# Reshaping a nanobody's CDR3 against a PqqD family protein

The starting design is a 120-residue nanobody that lays its CDR3 alongside a strand of the target, a PqqD family protein from Brevundimonas. Every structure and binding outcome here comes from computation, not experiment.

Target sequence: MATWKRRENWVGTEVEDHLVMLDLESGRYISLNDTAAEAWRLLESPVEETALVEAMTKLFAVDPAHCKQSIIQLLDRMVGLQLVEQVA

Starting nanobody: QVQLQESGGGLVQAGGSLRLSCAASGSTSSIDGTGWYRQAPGKQRELLASISRRGITKYADSVKDRFTISRDNAKNTVYLQINSLKPEDTAVYYCNSISEESEDITFIYWGQGTQVTVSS

Co-folded model of the target and the binder:
């Protein structure tokens, strides 16, 4: 079971209803919506994928099976953007 | 992978006009929208106008009668025509572009700004 953590090169700040992230290495900005911002907050410490999905499911009160697929797709995007990495 | 460069600023007398340009390079086909902003010293950066990929424009109430945003797709450039300039329009003008990676994540690209100074 995968465990995920933040990569250290990103910093974020709340702006209204979004989380704006800055990559300190490239200077690139991104904006995370409510769903992605919550996933980022839960990743303040390393978290197992199952625990992340369970926490997100409770917070957004959605169908667990659909939520799992959505979270896995979100994690895939976050890996591709070097926001997160797998620990082991 | 989008770089933005503003131009067209300068010193102008009150009542004058300028056309600001926001030239995009790089992965420009990925741009979903472009906005013009300004920031006067000691103030927050404020949105003035935006134009979407489909050409939908929006304006701040404070400038909607004097400013016009437009796009030339062949040049990958978004313009802001600023007319009837007043000393309070003095600011650094910035453009930004957004590119949606997904519904959850949006790239934001900023230019370095162009100074507009309006003298009385």
């Amino acid at each position: 079971m995968a465990t995920w953590k933040r990569r250290e090169n990103w910093v974020g700040t709340e702006v209204e209803d979004h989380l704006v992230m800055l990559d300190l290495e490239s200077g690139r900005y991104i904006s995370l919506n409510d769903t992605a911002a919550e996933a980022w907050r839960l990743l303040e410490s390393p978290v197992e994928e199952t625990a992340l999905v369970e926490a997100m499911t409770k917070l957004f009160a959605v169908d667990p099976a659909h939520c799992k697929q959505s979270i896995i797709q979100l994690l895939d995007r976050m890996v591709g953007l070097q926001l997160v990495e797998q620990v082991a | 992978q989008v770089q933005l460069q503003e131009s067209g600023g300068g010193l102008v007398q009150a009542g004058g006009s300028l056309r600001l340009s926001c030239a995009a390079s790089g992965s420009t086909s990925s741009i979903d929208g472009t906005g013009w902003y300004r920031q006067a010293p000691g103030k927050q950066r404020e949105l003035l106008a935006s134009i979407s990929r489909r050409g939908i424009t929006k304006y701040a109430d404070s400038v909607k009668d004097r400013f016009t945003i437009s796009r030339d797709n062949a040049k990958n450039t978004v313009y802001l025509q600023i007319n009837s300039l007043k000393p309070e329009d003095t600011a650094v003008y910035y453009c930004n572009s957004i590119s949606e990676e997904s519904e959850d994540i949006t790239f934001i690209y900023w230019g370095q700004g162009t100074q507009v100074t309006v003298s009385s």

Numbering runs sequentially along each chain, with no antibody scheme. Binder Asp104, Thr106 and Ile108 pair their backbones with target Asn33, Ser31 and Tyr29, respectively. Between them, Ile105 settles among target Ile30, Leu32, Leu74 and Leu81, while Phe107 covers target Arg28, Ile30 and Leu81. On the flanks, binder Ser102 hydrogen-bonds to Arg77 on a target helix, and framework Trp110 rests against target Tyr29.

Each variant is built on the best design so far, called the reference, and all swaps are in the binder.

## T106V + F107L + Y109K

The T106V + F107L + Y109K variant is predicted to bind far less tightly than the reference. It removes a hydroxyl beside target Ser31, shrinks the side chain covering target Ile30 and Leu81, and puts a positive charge near target Arg28. Repulsion could contribute, but no reliable pose emerges and the swaps cannot be separated.

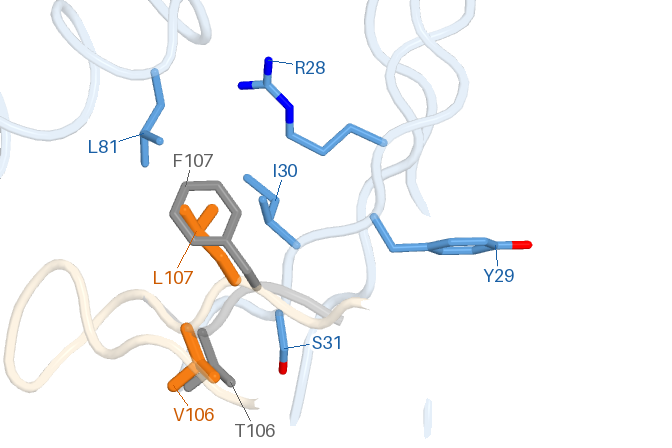
F107L and T106V near target Arg28, Ile30, Ser31 and Leu81, with old side chains gray, new ones orange and target residues blue. The close-ups each come from a single predicted structure, whose polar contacts are dashed; only those that persist from model to model count as bonds in the text.

## F107P + I108G

With F107P + I108G, predicted binding goes down. The swaps remove two large hydrophobic side chains lying along target Arg28 to Ser31, and the binder's placement becomes uncertain. Proline and glycine are both poor strand formers, so backbone pairing may suffer too.

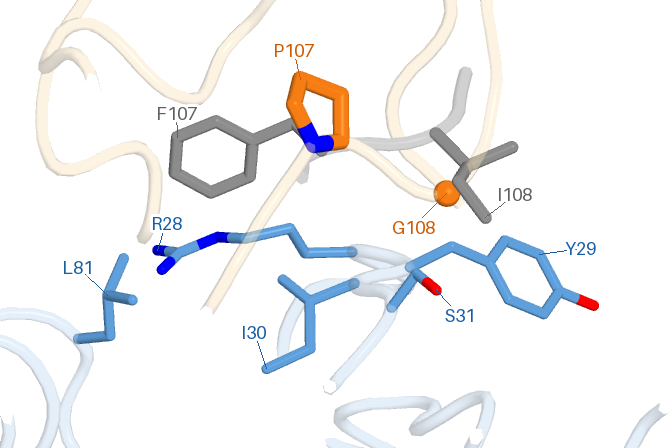
F107P and I108G beside target Arg28 through Ser31 and Leu81.

## E101F

The binder bearing E101F is expected to outperform the reference. Glu101 only grazes target Arg77, whereas the phenylalanine lies against both Arg77 and Leu81. The ring probably suits the nonpolar surface formed by that leucine and the arginine's aliphatic stem. This variant becomes the reference.

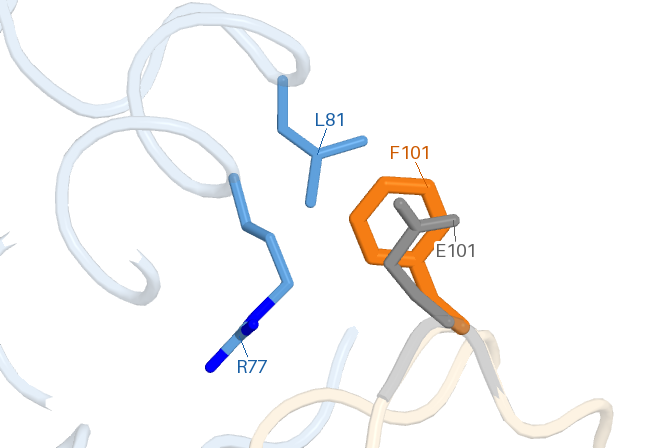
E101F beside target Arg77 and Leu81.

## E103I

Against the target, E103I is modelled to perform far worse than the reference. Glu103 makes a backbone hydrogen bond to target Asn33, and the isoleucine variant finds no dependable pose. Since isoleucine has the same backbone groups, that contact does not explain the loss.

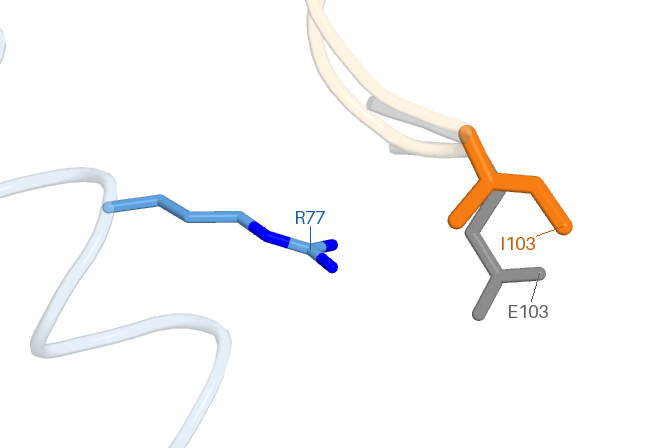
E103I with target Arg77.

## S102F + T106A

As for S102F + T106A, predicted binding ends up much weaker. Phenylalanine lacks the hydroxyl that Ser102 offers target Arg77 and may crowd the site, while alanine favors a strand less than threonine does opposite target Ser31. Without a trustworthy pose, either remains a possible cause.

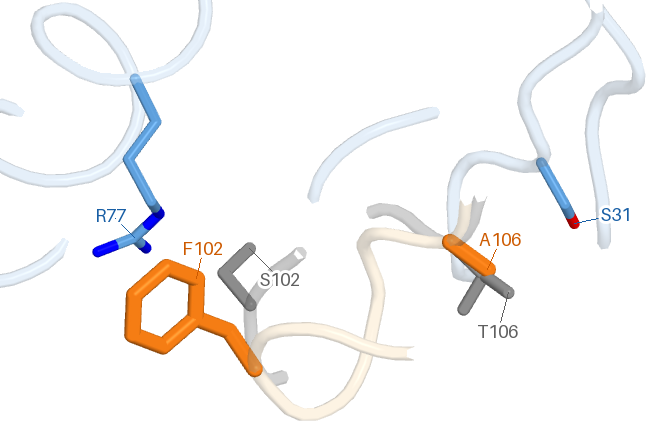
S102F + T106A laid onto the earlier design's pose, with target Ser31 and Arg77.

## T106D

The T106D variant is predicted to bind about as well as the reference. Aspartate keeps the backbone hydrogen bond to target Ser31, which suggests that this position works mainly through its main chain. Thr106 stays.

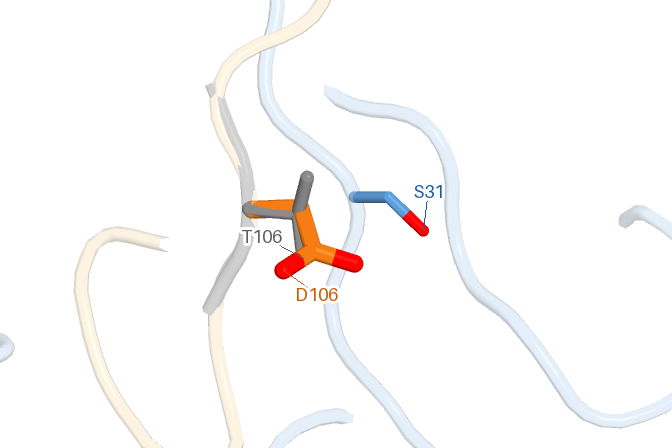
T106D opposite target Ser31.

## D104Y + I105Y + F107Y

With D104Y + I105Y + F107Y, computed binding drops sharply. In the reference, Asp104 hydrogen-bonds to target Asn33 and forms a salt bridge with target Arg77, while Ile105 fits among target Ile30, Leu32 and Leu81. The tyrosines remove that charge and add bulk, plausibly too much, though the variant cannot be placed with confidence.

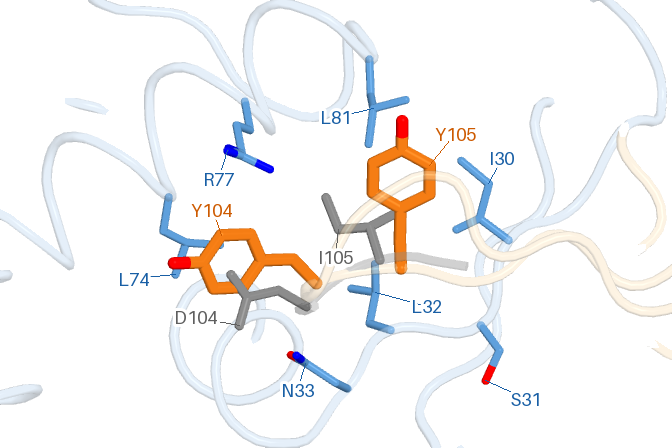
D104Y and I105Y among target Ile30, Leu32, Asn33, Leu74, Arg77 and Leu81.

## F101I + D104S

The binder bearing F101I + D104S is expected to fall far short of the reference. It gives up both the ring against target Arg77 and Leu81 and the carboxylate paired with that arginine. Either loss could matter, and the new contacts are unresolved.

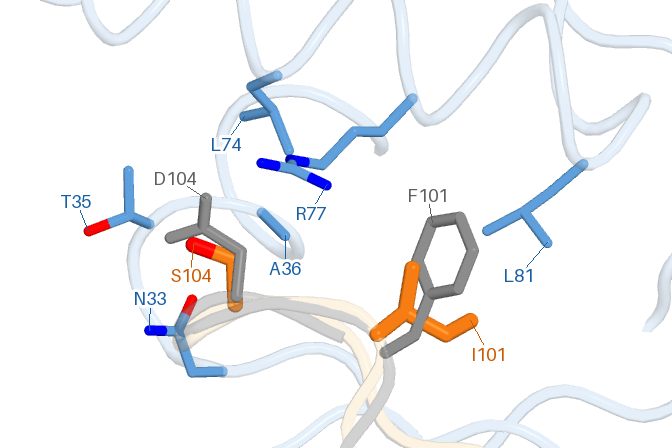
F101I and D104S near target Asn33, Leu74, Arg77 and Leu81.

## F101W + I108Y

The F101W + I108Y variant is modelled to perform much worse than the reference. It enlarges Phe101, which meets the target helix, and Ile108, which lies over target Tyr29, Ile30 and Ser31. No convincing pose results, perhaps because one or both larger side chains fit poorly.

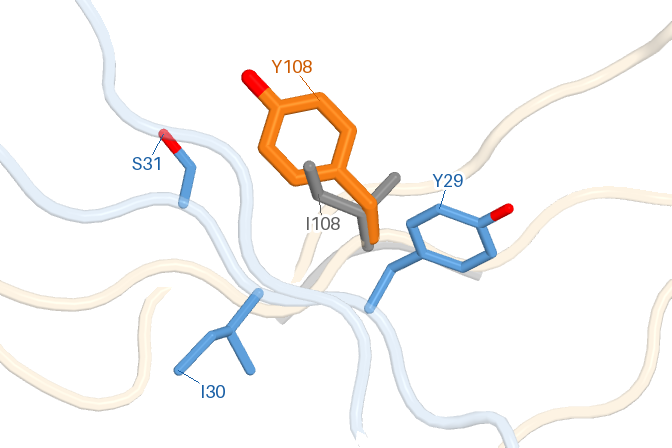
I108Y beside target Tyr29, Ile30 and Ser31.

## D104E + F107D

As for D104E + F107D, the binder ends up with better predicted binding. Glu104 keeps the backbone bond to target Asn33, the contact with Leu74 and the salt bridge to Arg77, although the additional hydrogen bond to Asn33 goes. Asp107 trades the ring's nonpolar contacts for a salt bridge with target Arg28.

Both arginines now have an acidic partner, a plausible source of the gain, though neither swap is tested alone. The pair is carried forward.

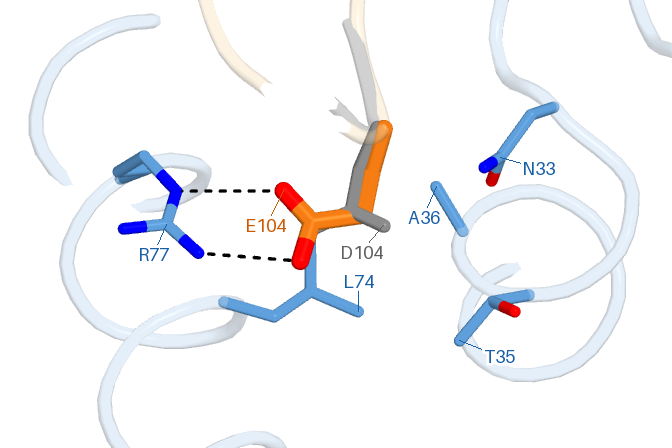
D104E with target Asn33, Ala36, Leu74 and Arg77.

## F101Y + I105M + D107E

The F101Y + I105M + D107E variant is predicted to bind about as tightly as the reference. Phe101 now touches only target Leu81, and tyrosine adds Arg77 and Gly80. Met105 reaches target Arg77 and Met78 but leaves Ile30, and Glu107 leans on target Leu81 instead of pairing with Arg28.

Binder Ser102 also loses its packing against target Arg77, as does binder Ile108 against target Ile30 and Ser31. Gains and losses appear to cancel, and the reference stands.

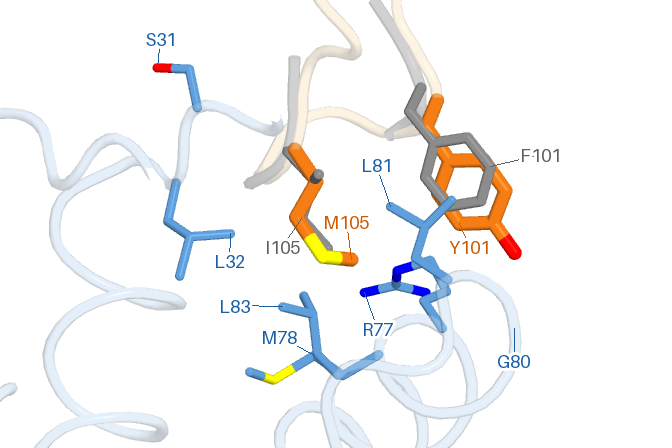
F101Y and I105M near target Leu32, Arg77, Met78, Gly80 and Leu81.

## E104Q + I105S

With E104Q + I105S, expected binding falls steeply. Glutamine cannot form the salt bridge to target Arg77, and serine is small and polar for the patch made by target Ile30, Leu32 and Leu81. Both changes look costly, but there is no firm pose to confirm either.

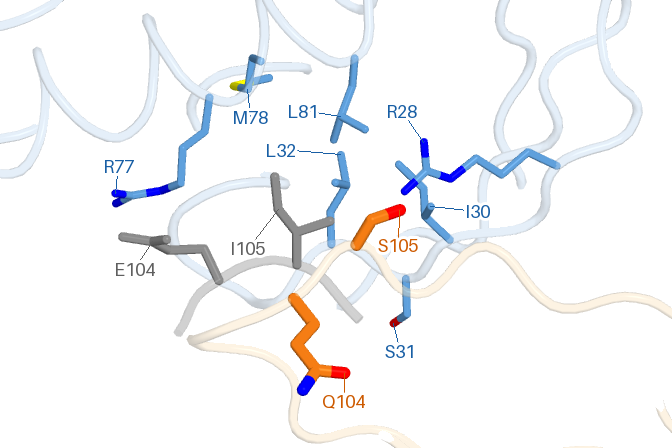
E104Q + I105S laid onto the earlier design's pose, with target Ile30, Leu32, Arg77 and Leu81.

## S99V

The binder bearing S99V is predicted to underperform the reference by a wide margin. Neither serine nor valine makes lasting contact with the target here, so the contacts offer no explanation.

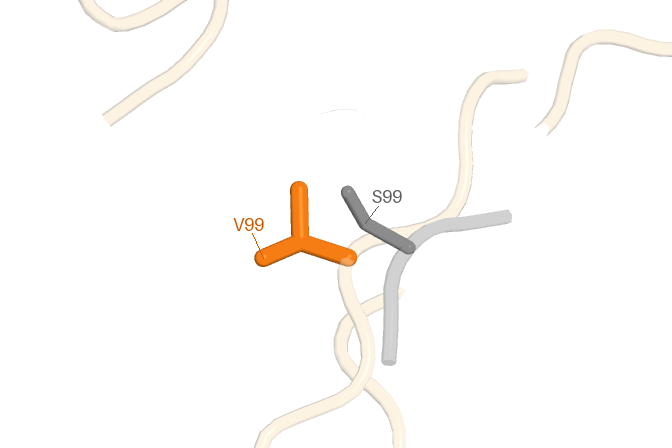
S99V, with no target residue close enough to draw.

## S99V + E100P + E103P

Against the target, S99V + E100P + E103P is modelled to perform better than the reference. Positions 99 and 100 have no persistent target contact before or after. Pro103 brushes target Asn33, as the glutamate does in the reference, and just reaches Arg77.

The prolines may hold the loop in a useful shape, or shedding two negative charges may help. Since S99V alone does badly, the gain evidently depends on one or both accompanying swaps. All three enter the reference.

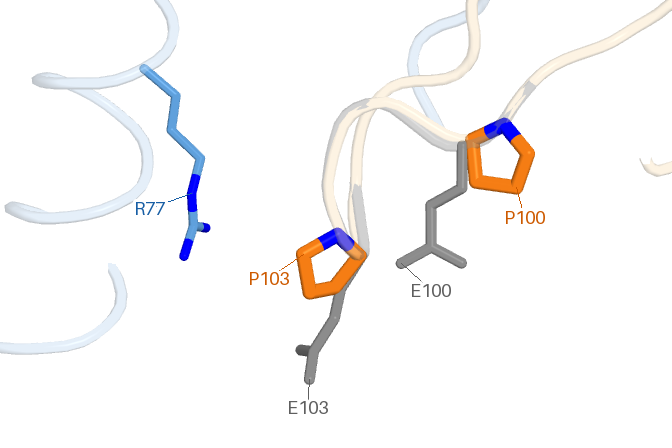
E100P and E103P with target Arg77.

## V99P + P103D + E104D

As for V99P + P103D + E104D, computed binding ends up far worse. Pro99 meets target Ser31, Asp103 makes a backbone hydrogen bond to target Asn33, and Asp104 keeps its backbone pairing and salt bridge but loses packing against Asn33.

The binder also shifts, bringing its Gln44, Arg45 and Leu47 against target Leu24, Tyr29 and Val15, respectively. Binder Phe101 and Ser102 lose their hold on target Leu81 and Arg77, and the new contacts apparently do not compensate.

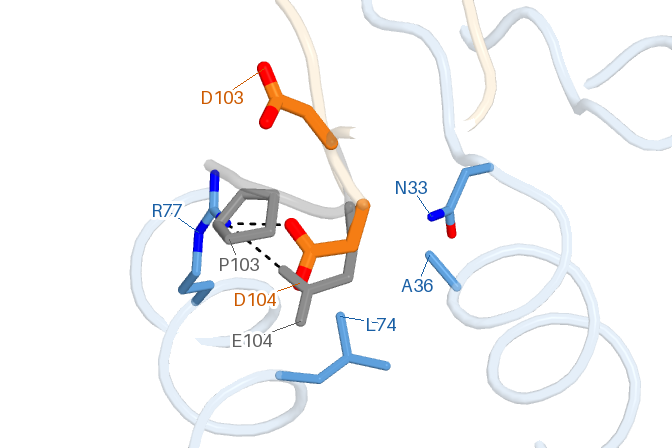
P103D and E104D near target Asn33, Ala36, Leu74 and Arg77.

## I108A

The I108A variant is expected to bind far less tightly than the reference. Ile108 here contacts target Val20, Tyr29, Ile30 and Ser31, a surface that a methyl group can hardly cover. The pose becomes uncertain even though alanine could make the same backbone bond, suggesting that the side chain itself is an anchor.

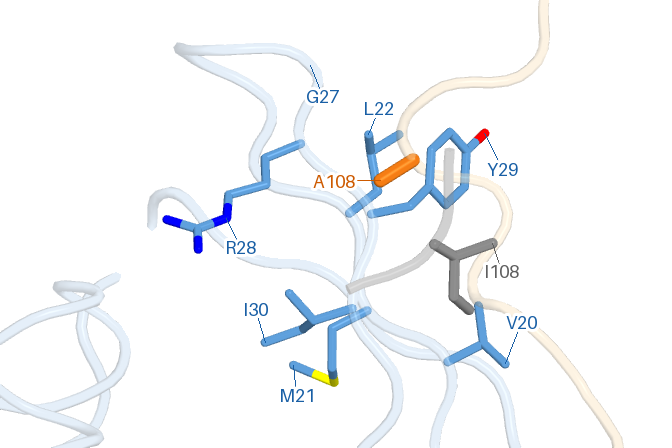
I108A laid onto the earlier design's pose, with target Val20, Tyr29 and Ile30.

## F101D

With F101D, predicted binding goes down markedly. The ring's contact with target Leu81 disappears, and aspartate finds no stable partner. In the shifted pose, binder Ile98 and Ile105 pick up target Val15 and Leu74, while Ser102 leaves target Arg77 for a backbone hydrogen bond to Asn33. Like the original glutamate, an acid seems poorly matched to this nonpolar spot.

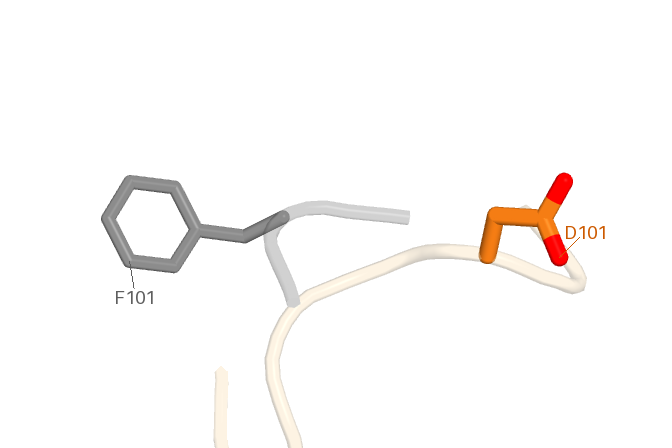
F101D with the old binder laid onto the new pose and no target residue close enough to draw.

## The final design and what the target favors

The best design carries S99V + E100P + E101F + E103P + D104E + F107D. It is predicted to bind far better than the start, with a confidently modelled interface.

Final nanobody: QVQLQESGGGLVQAGGSLRLSCAASGSTSSIDGTGWYRQAPGKQRELLASISRRGITKYADSVKDRFTISRDNAKNTVYLQINSLKPEDTAVYYCNSIVPFSPEITDIYWGQGTQVTVSS

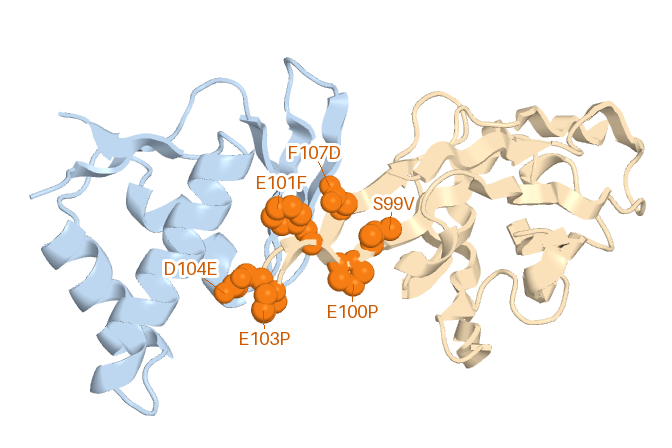
The whole final complex, with the target pale blue, the binder pale orange and side chains that differ from the start as orange spheres.

The predictions favor a CDR3 that pairs its backbone with target Asn33, Ser31 and Tyr29 through positions 104, 106 and 108, with either threonine or aspartate at 106. Medium-sized hydrophobic side chains anchor it: Ile105 against target Ile30, Leu32 and Leu81, and Ile108 over target Val20 and the strand, with Trp110 also on target Tyr29. At the target helix they favor phenylalanine at 101 against Leu81 and retain a small serine at 102 beside Arg77. Glu104 and Asp107, favored as a pair, answer target Arg77 and Arg28.

Prolines at 100 and 103 are favored together with Val99, but that valine is best avoided alone. The predictions also argue against an acid at 101, isoleucine at 103 and alanine at 108. Less directly, because the evidence comes from combined swaps, they discourage neutralizing 104, putting serine at 105, crowding 102, 105 or 108 with aromatic rings, and placing proline at 107 with glycine at 108.